Biochemist: The target is the DUF4440 domain-containing protein from Candidatus Koribacter versatilis: MSSVEDEIRRVEERLRIAQLHCDPKVLDQLLDERMLLLSDGQPYFAKARIMEMYAPHAGPHLKSIHWRDSKIINFGTAAIVICRGEYISDQFNISLEFMRFWLHKGGQWKLIAGTISQPTTD

The starting nanobody, numbered sequentially along its chain, is: QVQLVESGGGLVQAGGSLRLSCTASGRSSSRIVSAWFRQAPGKEREFLATVESRNDKTYYMDSVKGRFTISRDKGKNTVYLQMDSLKPEDTAVYYCTAFRIVLGPEYYWGQGTQVTVSS

The predicted pose of the binder on its target:
């Protein structure tokens, strides 16, 4: 029987891979229909944004994504993940701070909310 | 939501200079990386340069390094491409793009501005 932490590590890895490969089907499976993100003070409804994210044209290609310093806070049927995400390409490297909220519903874990922050510049 | 508008294109003689601008509608906190691309007739879209919004770190393709300079004006939400020593082969439609991470890479594109370099 997998622990909540093991299950959360698995869905976090699925999220990382889906972002790296731009796979909207896996993202759709992971995201709750009412999922809300806050990024730079702006709310985003994740489902409405999926088609926009994967419009097909050229941009800098990501070589890798890494979740660093992950912490999982286990609430049984819910969990909070805090991590630093590193996004690596030939043209830039980006470091972002995440808080993600997972809820176990319908036999699976769904991402229901999160925040995305850039580290402060001071 | 985010719309990028390029301006500053036009006709210029070889050896001349142009400065392109890319302005985001409203306050643009959605740009993590800004970039310039171009597309010449009959060619694929070509990446040129990036600037990171946090630290103004830049990257250039070899074909434009030393001649083109990407910069930004944080107060005006505007990204620039200064193009010097222009050559006829620089003739193209120039596009700016913004890149951010929300649920994965998101790319926003402008409609482009024409640059024509006469010999």
């Amino acid at each position: 029987m997998s622990s909540v932490e093991d299950e959360i590590r698995r869905v976090e890895e699925r999220l990382r891979i889906a972002q790296l490969h731009c796979d909207p089907k896996v993202l759709d499976q992971l995201l709750d229909e009412r999922m809300l993100l806050l990024s730079d003070g702006q709310p985003y409804f994740a489902k409405a944004r999926i088609m926009e994210m994967y419009a097909p044209h050229a941009g800098p290609h990501l070589k890798s994504i890494h979740w660093r310093d992950s912490k999982i806070i286990n609430f049984g049927t819910a969990a909070i993940v805090i991590c630093r995400g590193e996004y690596i390409s030939d043209q830039f490297n980006i470091s972002l701070e995440f808080m993600r909220f997972w809820l176990h519903k319908g036999g699976q874990w769904k991402l229901i909310a999160g925040t995305i922050s850039q580290p402060t510049t001071d | 939501q985010v719309q990028l508008v390029e301006s500053g294109g036009g006709l210029v003689q070889a050896g001349g200079s142009l400065r392109l601008s890319c302005t985001a509608s409203g306050r643009s906190s959605s740009r993590i990386v800004s970039a310039w691309f171009r597309q010449a007739p009959g060619k694929e879209r070509e990446f040129l340069a990036t600037v990171e919004s946090r630290n103004d770190k830049t990257y250039y393709m070899d074909s434009v390094k030393g001649r083109f300079t990407i910069s930004r004006d944080k107060g005006k939400n505007t990204v620039y491409l200064q193009m010097d020593s222009l050559k006829p082969e620089d003739t193209a439609v120039y596009y700016c793009t913004a890149f951010r991470i929300v649920l994965g890479p998101e790319y926003y594109w402008g409609q482009g501005t024409q640059v024509t370099v006469s010999s």

Structural biologist: All structures and effects here are computed, and none is confirmed by experiment.

Biochemist: What does Thr50Asp/Phe99Gln do to the nanobody?

Structural biologist: Its predicted effect is negative. It adds charge to CDR2 and replaces a CDR3 ring with an amide, but neither it nor the start docks reliably, so contacts offer no explanation.

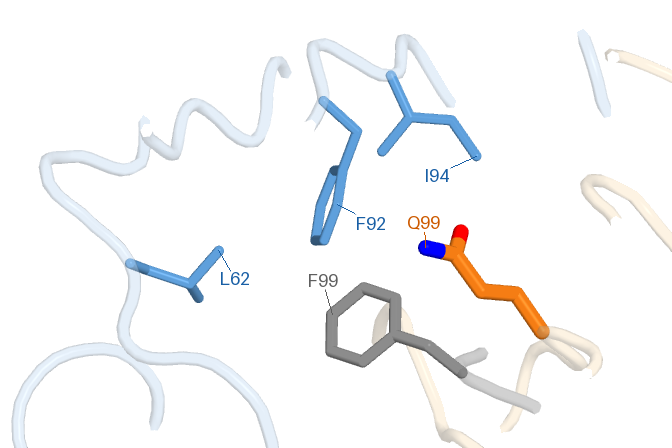
Phe99Gln near target Leu62, Phe92 and Ile94, with the old side chain gray, the new one orange and target residues blue. The close-ups each come from a single predicted structure, whose polar contacts are dashed; some don't hold up in repeat predictions, and the text doesn't count them.

Biochemist: And Arg54Trp/Tyr107Phe?

Structural biologist: Negative too, in the prediction. CDR2 loses a positive charge and CDR3 a hydroxyl, with no trustworthy pose to interpret.

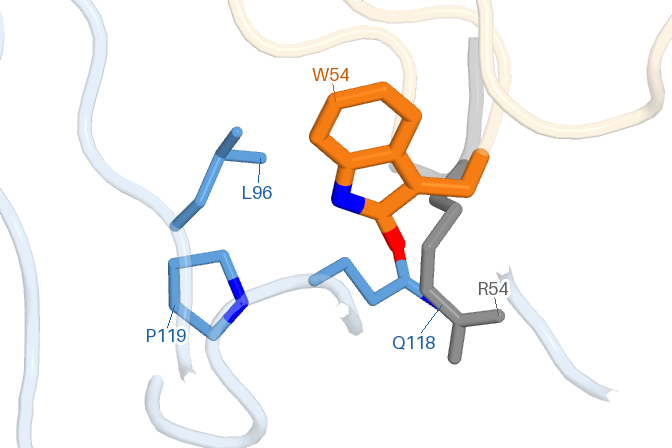
Arg54Trp near target Leu96, Gln118 and Pro119, with the old binder overlaid on the new pose.

Biochemist: How about Ile32Leu/Tyr107Arg?

Structural biologist: The model gives a negative effect. A CDR1 side chain is reshaped and a CDR3 aromatic becomes a cation, while the binder's placement stays uncertain.

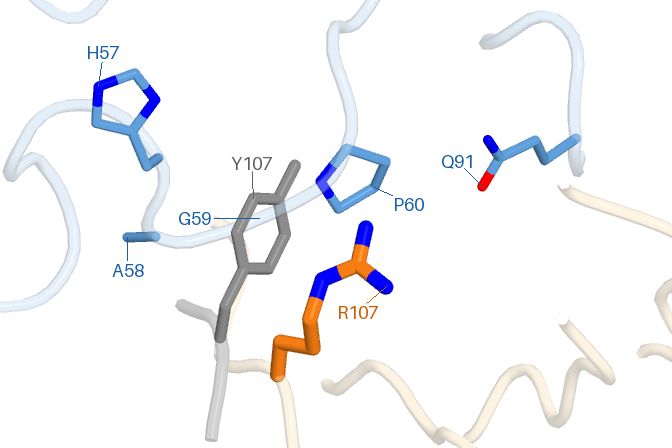
Tyr107Arg with target His57, Ala58, Gly59, Pro60 and Gln91.

Biochemist: What comes of Leu103Gln/Tyr107Gln?

Structural biologist: A negative predicted effect, so the start remains the current lead. Both changes make CDR3 more polar, and docking is still unresolved.

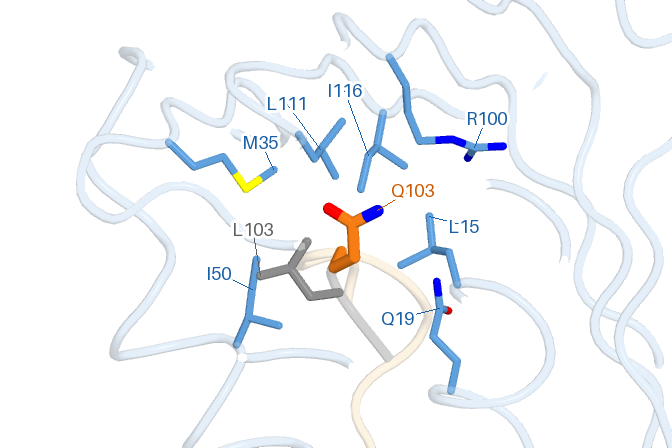
Leu103Gln among target Leu15, Gln19, Met35, Ile50 and Ile116.

Biochemist: What about Thr50Ala/Ile101Val?

Structural biologist: The predicted effect is positive, and this mutant becomes the current lead. A credible pose emerges, with Val101 in CDR3 resting against target Tyr87 and Leu96, while Ala50 in CDR2 makes no consistent contact. Smaller side chains may let the binder settle against these hydrophobic strand residues, though neither change can be credited alone.

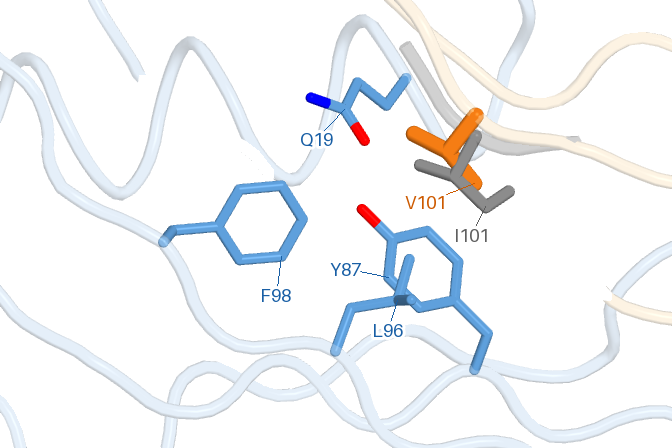
Ile101Val with target Gln19, Tyr87, Leu96 and Phe98.

Biochemist: How does Gly104Ser/Tyr107Phe compare with that?

Structural biologist: It is predicted to have a large negative effect. In the current lead's CDR3, Gly104 grazes target Gln19, and Tyr107 lies against target Pro60 and Phe92. The mutant has no dependable pose. The loop may need glycine's flexibility, the tyrosine hydroxyl, or both.

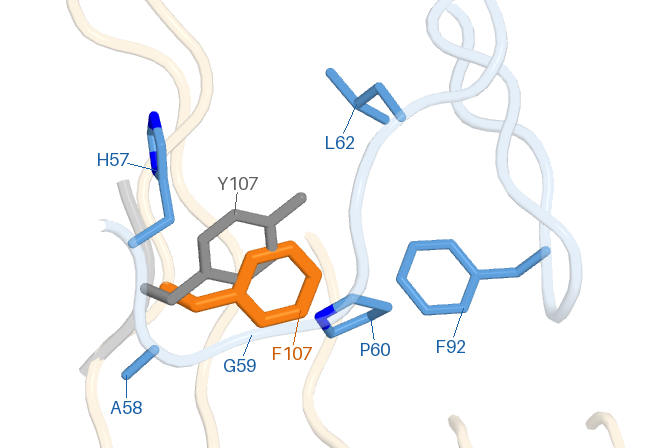
Tyr107Phe beside target Gly59, Pro60, Leu62 and Phe92.

Biochemist: And Gly104Glu/Tyr107Lys, at the same positions?

Structural biologist: Strongly negative in the model, and again the pose dissolves. Lysine lacks the flat ring that covers target Pro60 and Phe92, and glutamate may constrain the loop where glycine lets it bend.

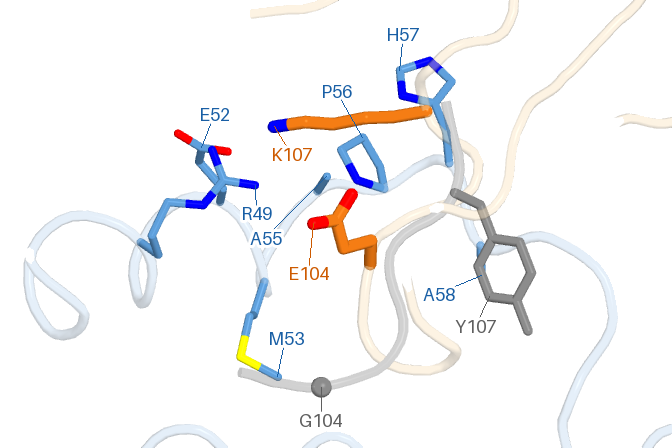
Gly104Glu/Tyr107Lys overlaid on the earlier design's pose, with target Arg49, Glu52, Met53 and Ala55.

Biochemist: What happens with Ser30Arg/Val33Trp in CDR1?

Structural biologist: The computed effect is large and negative, so the current lead stands. Its Ser30 brushes target Asp40, and its Val33 nestles against target Phe92. Arginine might seem a good partner for that aspartate, but the mutant cannot be placed reliably. Perhaps the added bulk does not fit.

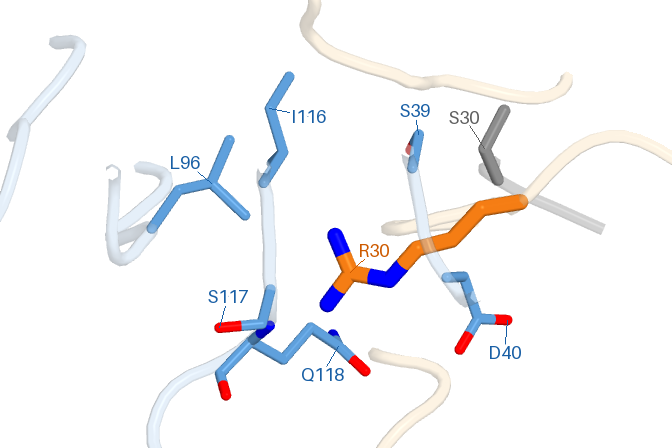
Ser30Arg near target Ser39, Asp40, Ile116 and Gln118.

Biochemist: And Asp56Gly/Val102Leu?

Structural biologist: A large positive effect is predicted, making this the current lead. In CDR3, Val102 touches target Leu37, whereas the longer Leu102 also reaches target Tyr44. Binder Leu103 gains target Met51 and Tyr54, binder Ile32 gains target Gln118, and binder Arg100 is no longer close to the like charge of target Arg49. Fuller hydrophobic packing and less repulsion plausibly help. Position 56 in CDR2 has no stable contact either way, but glycine could contribute indirectly.

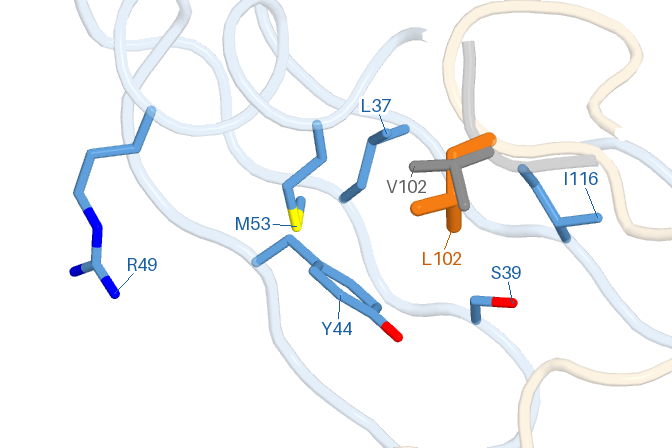
Val102Leu with target Leu37, Tyr44, Arg49 and Ile116.

Biochemist: What does Tyr59Phe/Phe99Tyr give?

Structural biologist: The prediction shows a strongly negative effect. In the current lead, Tyr59 of CDR2 leans on target Phe92, and Phe99 sits among target Tyr87, Phe92 and Ile94. Removing one hydroxyl and adding another leaves no credible pose. That greasy cluster may reject polar groups, or position 59 may need its hydroxyl.

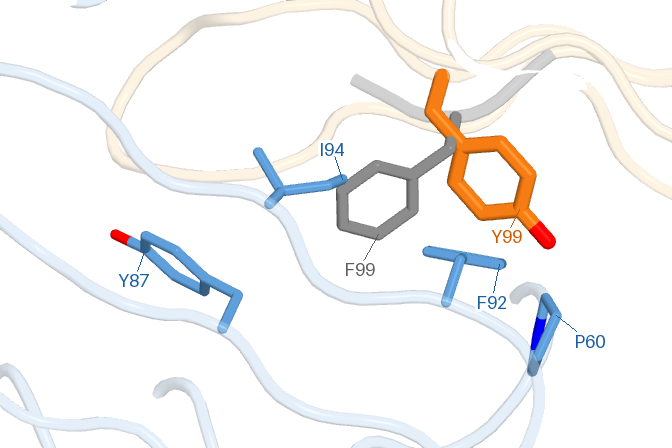
Phe99Tyr with target Pro60, Tyr87, Phe92 and Ile94.

Biochemist: How does Gly104Phe/Tyr108Ser fare?

Structural biologist: Its computed effect is negative, by a wide margin. Gly104 only skims target Gln19 and Tyr54, while Phe104 presses on target Cys22, Leu27 and Tyr54, and binder Pro105 gains target Tyr87. However, binder Leu103 loses target Met51 and Tyr54, binder Glu106 also loses that tyrosine, and Ser108 gives up Tyr108's light touch on target Met53. The new ring seems to displace its neighbors, consistent with the loop preferring glycine here.

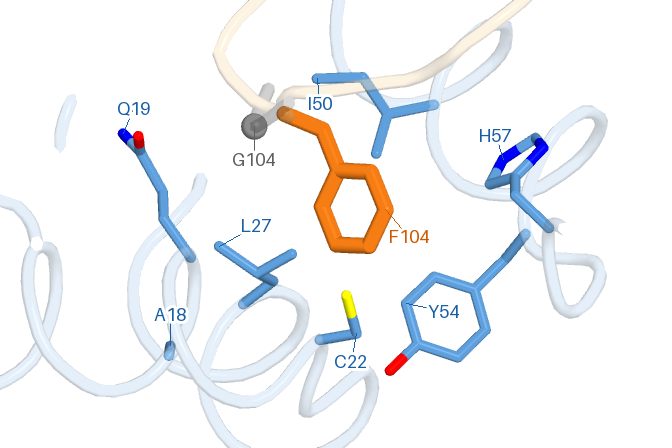
Gly104Phe among target Gln19, Cys22, Leu27 and Tyr54.

Biochemist: What about Ile32Tyr/Ser53Tyr?

Structural biologist: The predicted effect is about neutral, so the current lead is kept. Tyr32 retains Ile32's contacts with target Ile94, Leu96 and Gln118, adds target Asp40 and Ile116, and hydrogen-bonds to target Ser39. In CDR2, Tyr53 loses Ser53's hydrogen bond to target Gln118, although binder Glu52 forms one. Gains and losses may cancel.

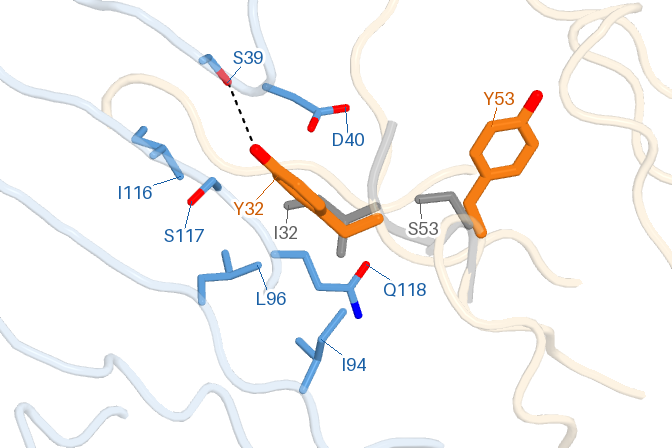
Ile32Tyr/Ser53Tyr with target Ser39, Asp40, Ile94, Leu96 and Gln118.

Biochemist: And Arg31Ile/Ile32Asn?

Structural biologist: Here the modelled effect is positive, and the mutant takes over as the current lead. Ile31 gives up Arg31's faint contact with target Gln118. Asn32 loses target Ile94 but keeps target Leu96, and its backbone hydrogen-bonds to target Gln118, while binder Ser53 loses its bond there. Binder Ser30 gains a hydrogen bond to target Tyr44, framework Phe37 meets target Pro60, and binder Leu103 reaches target Met35. The pair may help by reseating CDR1.

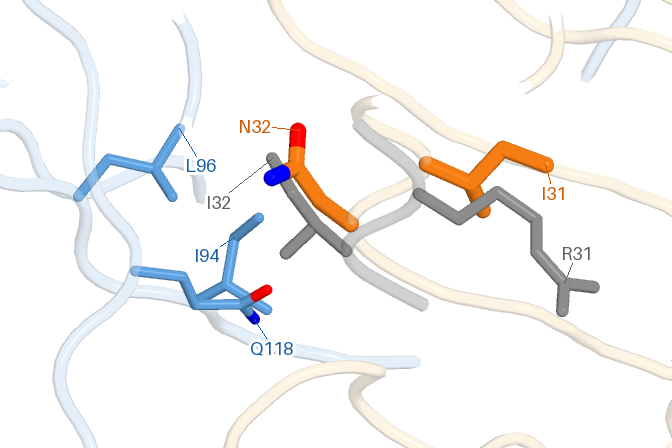
Arg31Ile/Ile32Asn with target Ile94, Leu96 and Gln118.

Biochemist: What is the outcome for Leu103Tyr/Glu106Lys?

Structural biologist: A large negative effect, by prediction. Leu103 fills a pocket of target Leu31, Met35, Ile50, Met51 and Tyr54, its backbone hydrogen-bonded to target Gln19. Tyr103 instead lies against target Leu37 and Ile116, its backbone bonded to target Tyr54. Lys106 trades Glu106's packing on target Tyr54 and Ala55 for glancing contact with target Ala58 and Pro60. Binder Arg100 gains target Met53, but overall CDR3 appears dislodged.

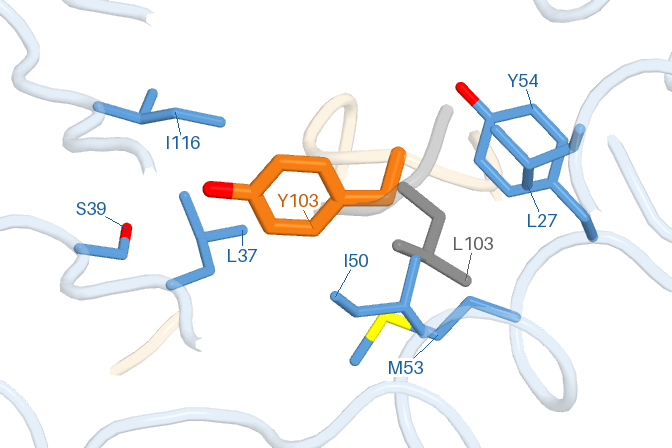
Leu103Tyr with target Leu37, Ile50, Tyr54 and Ile116.

Biochemist: And Leu103Tyr/Pro105Leu?

Structural biologist: The predicted effect is negative, and the mutant is set aside. The pose shifts. Tyr103 touches a broad patch including target Met35, Leu37 and Ile50, but again its backbone bond moves from target Gln19 to Tyr54. Pro105 contacts target Gln19, Leu62 and Tyr87, whereas Leu105 keeps only Leu62. Binder Ser30 switches its hydrogen bond from target Tyr44 to Asp40, and binder Asn32 loses its bond to target Gln118. Tyrosine may suit the pocket poorly, and proline may hold the loop's shape.

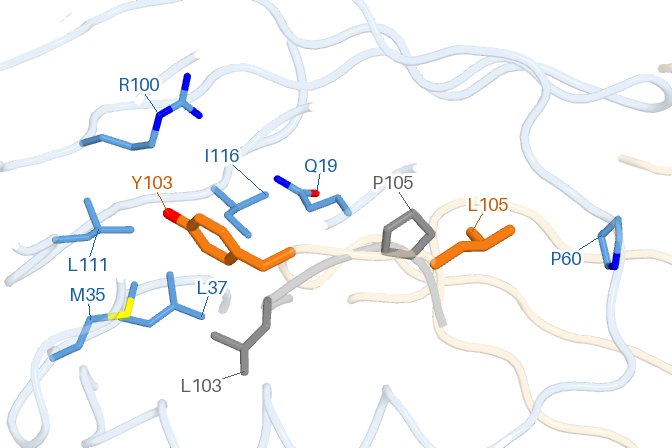
Leu103Tyr/Pro105Leu with target Gln19, Met35, Leu37, Pro60 and Ile116.

Biochemist: Which design comes out best overall?

Structural biologist: The one carrying Arg31Ile/Ile32Asn/Thr50Ala/Asp56Gly/Ile101Val/Val102Leu, with a confidently modelled interface and a large positive predicted effect relative to the start.

Its sequence is: QVQLVESGGGLVQAGGSLRLSCTASGRSSSINVSAWFRQAPGKEREFLAAVESRNGKTYYMDSVKGRFTISRDKGKNTVYLQMDSLKPEDTAVYYCTAFRVLLGPEYYWGQGTQVTVSS

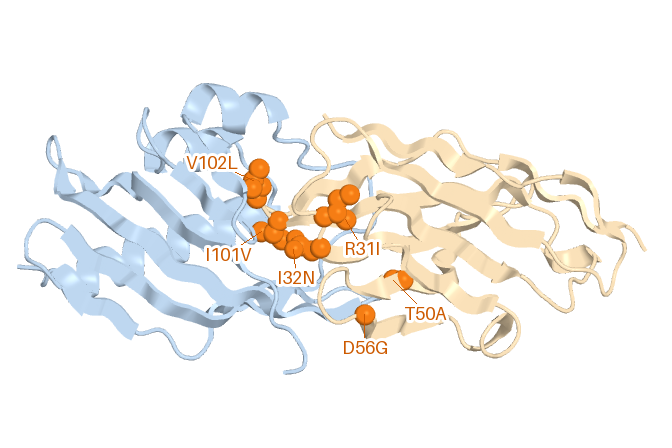
The whole final complex, with the target pale blue, the binder pale orange and side chains that differ from the start as orange spheres.

Biochemist: So what does this target want from a binder?

Structural biologist: The predictions favor a CDR3 with a hydrophobic core: Phe99 against target Leu62, Phe92 and Ile94, Val101 against target Tyr87 and Leu96, Leu102 reaching target Leu37 and Tyr44, and Leu103 in the pocket around target Met35, Ile50 and Tyr54. Gly104 and Pro105 probably shape that loop. Binder Tyr107, Tyr108 and Trp109 then supply rings that also hydrogen-bond to the target backbone at Pro60, Met53 and Ala58, respectively.

Alongside, binder Val33 and Tyr59 cover target Phe92, and polar groups complete the interface: binder Ser30 bonds to target Tyr44, binder Glu52 and the Asn32 backbone bond to target Gln118, and binder Arg54 forms a salt bridge with target Asp40.

The predictions argue against replacing the binder's Gly104 or Tyr107, putting polar groups at its positions 99 and 103, or adding bulk at 30 and 33. Because every change comes paired with another, these single-position preferences remain inferences. A side chain that gains contacts does not necessarily improve the design, especially if its neighbors lose theirs.